Target, the ATP-binding subunit ClpC of the ATP-dependent Clp protease from Hymenobacter (possibly a single domain): MFSFFRKKRPTPLVFSSGLLQVISTSRIEALRLDNDFVAVPHVVLAMLREEDTTVVPALEQLLVSPLLFEYRLASEVAGIRLTNKRPSPTARLPLTIELEDMIRQSYEVAALLEAPEVEALHVLLPMLRQTDSTAALAASEFGLTHNVLVEWLRREGA

Starting minibinder, 66 residues: SPDEERLRELQRQGREAFEANDLERFIALMVEMFDLAFRTGTPEAKESSHDFLHAYFDLPARNEPQ

Here is the predicted structure of the unmutated complex.
Amino acid sequence: MFSFFRKKRPTPLVFSSGLLQVISTSRIEALRLDNDFVAVPHVVLAMLREEDTTVVPALEQLLVSPLLFEYRLASEVAGIRLTNKRPSPTARLPLTIELEDMIRQSYEVAALLEAPEVEALHVLLPMLRQTDSTAALAASEFGLTHNVLVEWLRREGA
Amino acid sequence: SPDEERLRELQRQGREAFEANDLERFIALMVEMFDLAFRTGTPEAKESSHDFLHAYFDLPARNEPQ
């Protein structure tokens, strides 16, 4: 039985500029919606606003209206606060556990797909995998599921 | 183990970059921590990767004028 252990250490991926902008914008989206936390809907809303990603073009090819999806996601969180204090623009905003998992798993997705960088679209895949989450349920109303996106990626990567 | 040594070193360097407000260096260390969590799968590395991410959200994306 051969050892399959590879001796070469792969260089860690980098975050694309689009993904870095999405992460930064998600905090702004939370503050805009009067939330004192950052959750999965805020990150997806940020994706829908960033021109420097492939998320909107992918959704349009999948016949998912970015505008209607944006409205649906905003309705999940608009005005919800965990505390009685209004957050300041510089205050620390806690991340939900689901968001932390989703972003960490985006690296794993990009690595498994052998992508050159971690991109915003790689964050969307772990979100859709959590089929019982409110964000995945919302996406499924538009026909956007994990399988649909994986198949789209395979056609585009060929 | 080498992976435990790397984890502690990444945490140390990440704290240093965070204190120095060195955004580019901090991002690189965070992604390297994501890689470590992926390769090892340990709860400690995963938790540390989340700590890096949380700190990244707290680093001022300072809109301060240049």

The site spans two helical stretches of the target, Leu20 to Arg27 and Glu100 to Leu112, and two loop segments, Pro12 to Phe15 and Arg92 to Leu95. The binder meets it with helices 2 and 3. All structures and binding changes here are computed predictions, not measurements. Each design is compared with its parent, the best sequence so far.

## Design 1: H54N

The binder's His54, in helix 3, hydrogen-bonds to target Arg92 and lies against Pro94 and Leu95. With H54N, predicted binding is stronger. Asn54 gives up Arg92 but hydrogen-bonds to the target's Leu95 backbone and Glu100, which binder His50 now also bonds to. A short amide, able to both donate and accept hydrogen bonds, seems well matched to this loop edge. This design becomes the parent.

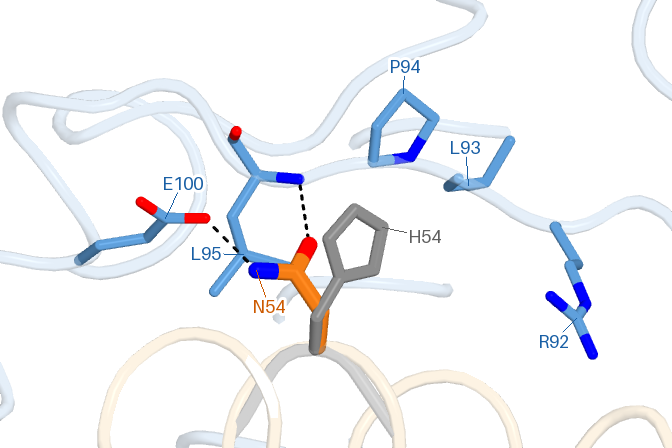
H54N near target Arg92, Leu95 and Glu100, with the old side chain gray, the new one orange and target residues blue. Only one of the repeated predictions is pictured each time, with dashes for its possible hydrogen bonds; a bond that most other predictions lack is treated as absent in the text.

## Design 2: I27D and A61F

Binder Ile27, in helix 2, rests on target Leu20, while Ala61, in helix 3, touches target Thr90. The pair underperforms badly in silico. The binder docks differently, with Asp27 forming a salt bridge to target Arg129 and Phe61 meeting target Ile97. Either a charge at a hydrophobic contact or the added bulk could be responsible.

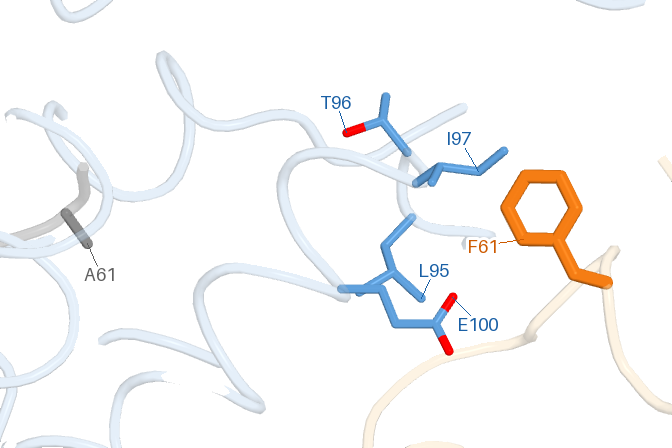
A61F near target Leu95, Ile97 and Glu100, with the parent superposed on the variant's pose.

## Design 3: V31Q

Val31, in binder helix 2, contacts the target's Phe15 and Tyr107. V31Q outperforms the parent in silico. Gln31 lies along target Val14 and Phe15 and hydrogen-bonds to the Phe15 backbone. Loops often leave backbone groups available, and glutamine probably gains by reaching one, which valine's side chain cannot bond to. V31Q is carried forward.

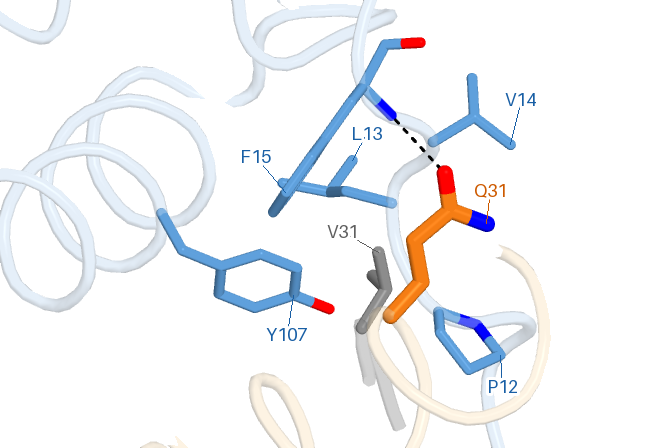
V31Q beside target Val14, Phe15 and Tyr107.

## Design 4: N54M

This substitution replaces binder Asn54, which bonds to the target's Leu95 backbone and Glu100. Predicted binding is far weaker, and no reliable docking emerges. Methionine cannot reproduce the amide's hydrogen bonds, a likely reason for the loss. Asn54 stays.

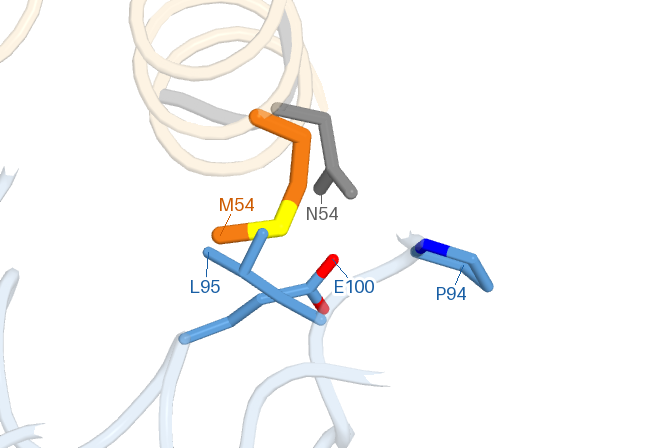
N54M modelled on the parent's pose, near target Pro94, Leu95 and Glu100.

## Design 5: F34A and F57H

Binder Phe34, in helix 2, nestles among target Phe15, Ile103, Arg104 and Tyr107. Phe57, in helix 3, contacts target Ile23, Val38, Leu95 and Ile103. Together the substitutions greatly weaken predicted binding and leave the binder's placement uncertain. Both reduce hydrophobic surface, but their effects cannot be separated.

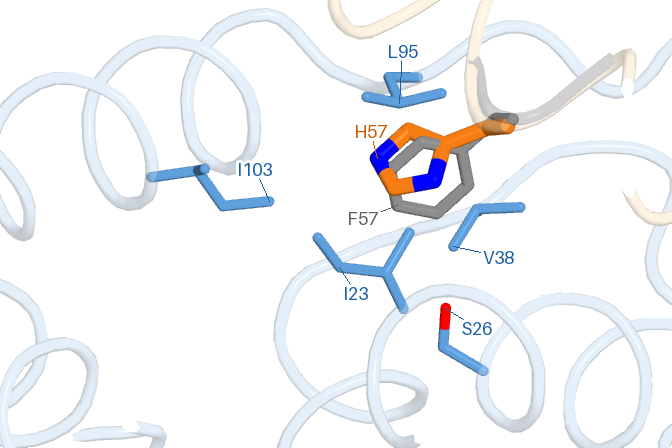
F57H modelled on the parent's pose, among target Ile23, Val38, Leu95 and Ile103.

## Design 6: F34H and Y56L

Here binder Phe34, with its contacts around target Phe15 and Tyr107, changes alongside Tyr56, which lies on target Leu20 and Ile23 from helix 3. The design falls far below the parent in silico, with no dependable binding mode. Histidine may be too polar for its surroundings, leucine may cover too little, or both.

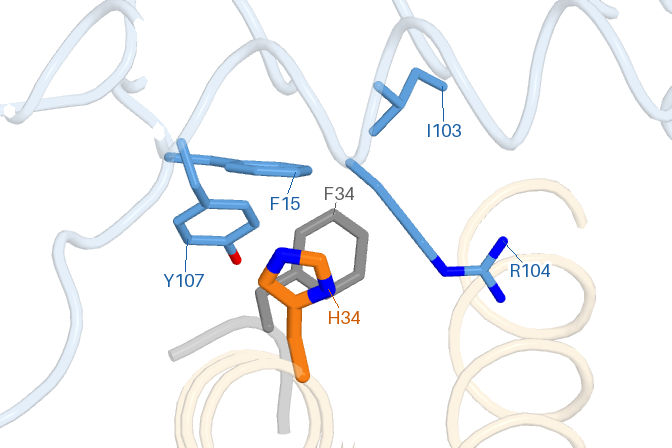
F34H among target Phe15, Ile103, Arg104 and Tyr107.

## Design 7: F57V and P60A

Binder Phe57 sits in the hydrophobic patch around target Ile23 and Leu95, whereas Pro60, also in helix 3, has no consistent target contact. Predicted binding strengthens. Val57 touches target Arg27 and Leu95, and Ala60 grazes target Ser24. Binder Leu53 now reaches target Ile23, and binder Tyr56 hydrogen-bonds to the target's Leu20 backbone. Less bulk may let the helix settle, and removing proline may regularize it, so neither earns the credit alone. Both pass into the new parent.

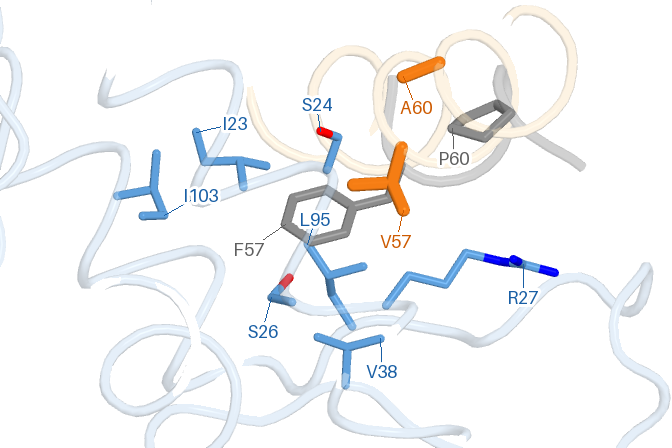
F57V and P60A near target Ile23, Ser24, Arg27 and Leu95.

## Design 8: Y56I

Binder Tyr56 now covers target Leu20 and Ile23 and bonds to the Leu20 backbone. Y56I underperforms sharply in silico, and the complex can no longer be modelled with confidence. Isoleucine offers neither the ring nor the hydroxyl, suggesting that hydrophobicity alone is insufficient here. Tyrosine is retained.

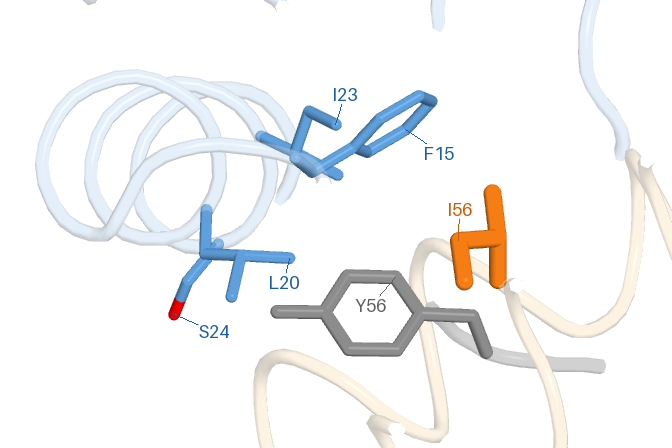
Y56I beside target Leu20, Ile23 and Ser24.

## Design 9: F38I and S49P

Phe38, in binder helix 2, spans target Tyr107, Glu108, Ala111 and Leu112. Ser49, in helix 3, only brushes target Arg104. The combination gives much weaker predicted binding. Ile38 reaches just Tyr107 and Glu108, and Pro49 has no lasting contact. Despite a few new contacts, binder Asp35 and His50 lose their hydrogen bonds to target Tyr107 and Arg104, respectively. Reduced coverage and a proline-distorted helix are both plausible causes.

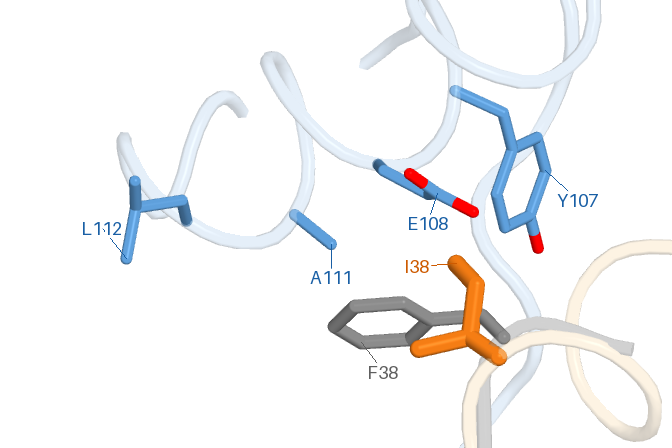
F38I against target Tyr107, Glu108, Ala111 and Leu112.

## Design 10: A60I

Binder Ala60 makes glancing contact with target Ser24. With A60I, predicted binding is essentially unchanged. Ile60 also merely skims Ser24, so the extra hydrophobic surface apparently finds little to cover. The parent keeps alanine.

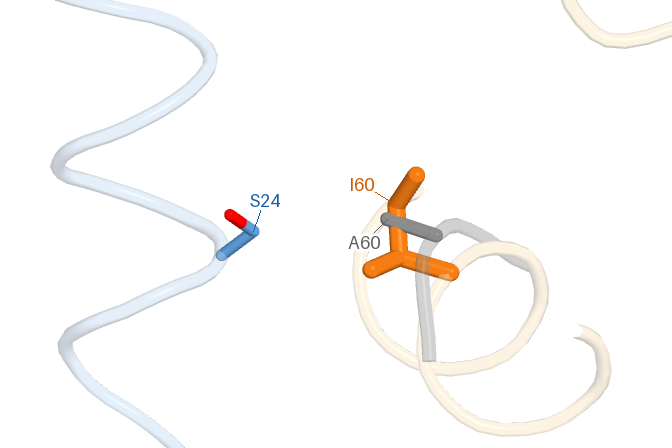
A60I near target Ser24.

## Design 11: A37F

Ala37, in binder helix 2, lies just within reach of target Arg104. A37F underperforms the parent in silico. Yet Phe37 presses against Arg104, binder Lys46 gains a salt bridge to target Asp101, and binder Asp35 meets target Thr11. These added contacts do not explain the decline, and the substitution is dropped.

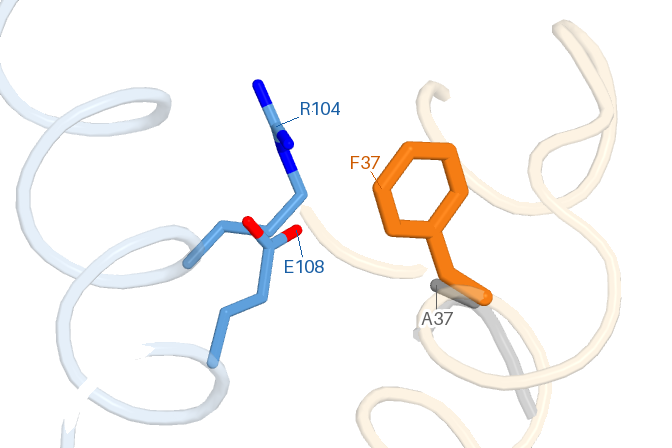
A37F near target Arg104 and Glu108.

## Design 12: V57W

Binder Val57 rests against target Arg27 and Leu95. Predicted binding is weaker with tryptophan. Trp57 keeps Arg27 and trades Leu95 for target Val38, while binder Asn54 loses its bond to the Leu95 backbone and binder Ala61 leaves Arg27. The large ring probably displaces helix 3, a cost not offset by a new bond from binder His50 to the target's Glu100 backbone.

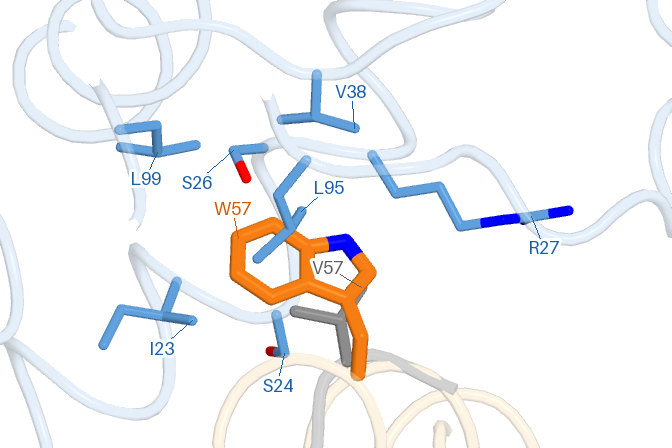
V57W among target Ile23, Arg27, Val38 and Leu95.

## Design 13: E32F

Glu32, in binder helix 2, leans on target Pro12. E32F performs on a par with the parent in silico. Phe32 makes the same contact, which suggests that neither charge nor aromaticity matters much here. Glutamate remains.

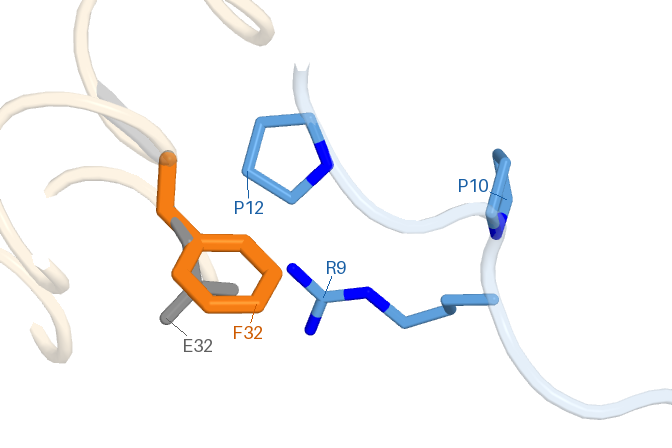
E32F near target Arg9, Pro10 and Pro12.

## Design 14: E32V and F34E

Binder Glu32 touches target Pro12, and binder Phe34 contacts target Phe15, Ile103, Arg104 and Tyr107. Changing both makes predicted binding far weaker. Val32 loses steady contact, Glu34 retains only Phe15, and binder Met30, Asp35 and Phe38 each lose a contact. A charge in largely hydrophobic surroundings is the likelier cause, though neither substitution is tested alone.

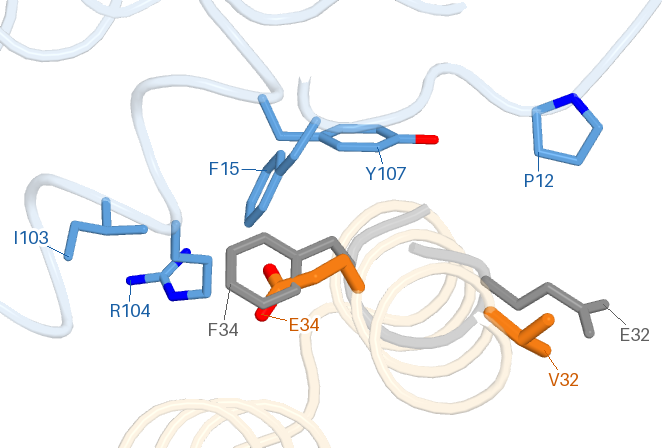
E32V and F34E near target Pro12, Phe15, Ile103 and Tyr107.

## Design 15: Q31E and E64Q

Binder Gln31 lies on target Val14 and Phe15 and bonds to the Phe15 backbone. Glu64, in a binder loop, grazes target Gln21 and Ser24. In silico, the pair roughly matches the parent. Glu31 preserves glutamine's contacts, probably because its similar shape also accepts the hydrogen bond. Gln64 stays peripheral, and binder Phe38 loses target Leu112. Neither substitution is adopted.

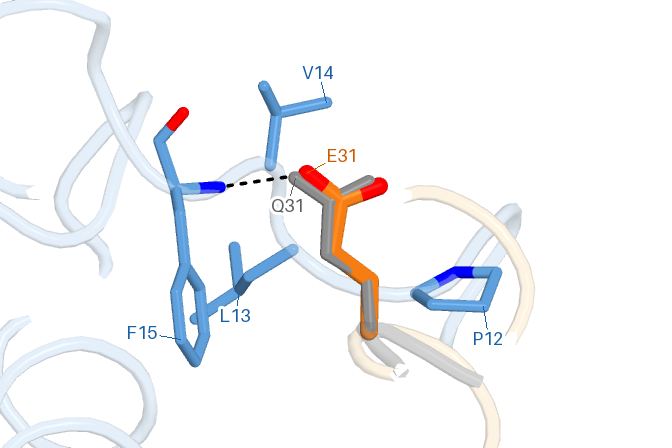
Q31E beside target Pro12, Val14 and Phe15.

## Design 16: D58E

Asp58, in binder helix 3, forms a salt bridge with target Arg92. D58E leaves predicted binding about level. Glu58 still touches Arg92 but without the salt bridge, so that pairing may contribute little. The parent is unchanged.

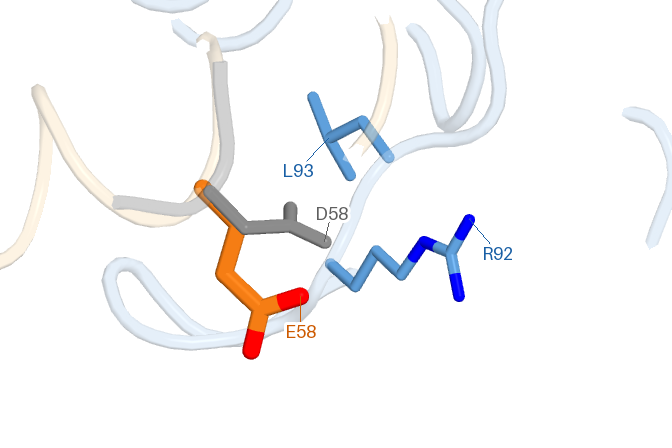
D58E near target Arg92 and Leu93.

## Design 17: Q31R

This substitution replaces binder Gln31, the partner of target Val14 and the Phe15 backbone. It underperforms by a wide margin in silico. The binder shifts, Arg31 only brushes target Leu13 and Tyr107, and binder Phe38 loses target Leu112. Arginine is longer and positively charged, and cannot accept a hydrogen bond as glutamine and glutamate can, which likely explains the difference.

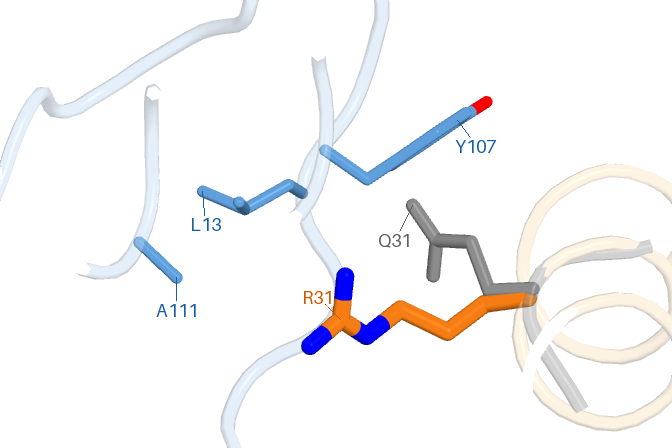
Q31R near target Leu13, Tyr107 and Ala111, with the parent superposed on the variant's pose.

## What this target wants

The best sequence is design 7, carrying V31Q, H54N, F57V and P60A: SPDEERLRELQRQGREAFEANDLERFIALMQEMFDLAFRTGTPEAKESSHDFLNAYVDLAARNEPQ

Its predicted binding is far stronger than the starting binder's, and its interface is modelled with confidence.

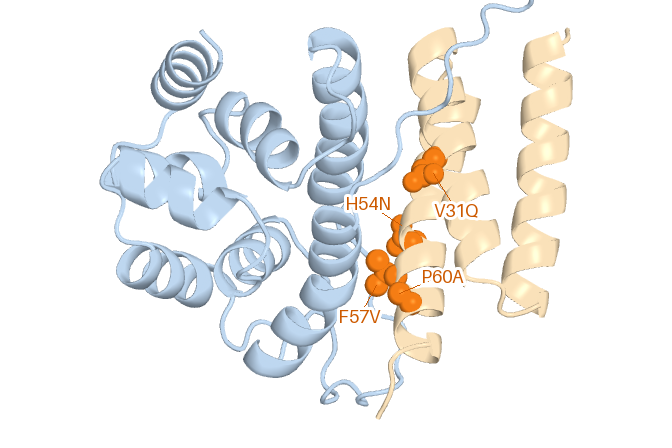
The final complex, with the target pale blue, the binder pale orange and the substituted side chains as orange spheres.

The predictions favor hydrophobic coverage of the target's helices, combined with hydrogen bonds to its loop backbone. Binder position 31 suits glutamine, or apparently glutamate, at target Phe15. Position 54 suits asparagine at target Leu95 and Glu100, and position 56 suits tyrosine at target Leu20 and Ile23. Binder Phe34 and Phe38, flanking target Tyr107, and binder Ile27 look worth keeping, although each was changed only in combination. Compact Val57 does well alongside Ala60, while binder positions 32, 58 and 60 tolerate some variation.

The predictions disfavor Arg31, Met54, Ile56 and large rings such as Phe37 and Trp57 in the binder. With less certainty, they also argue against acidic residues at its hydrophobic contacts and a proline at position 49.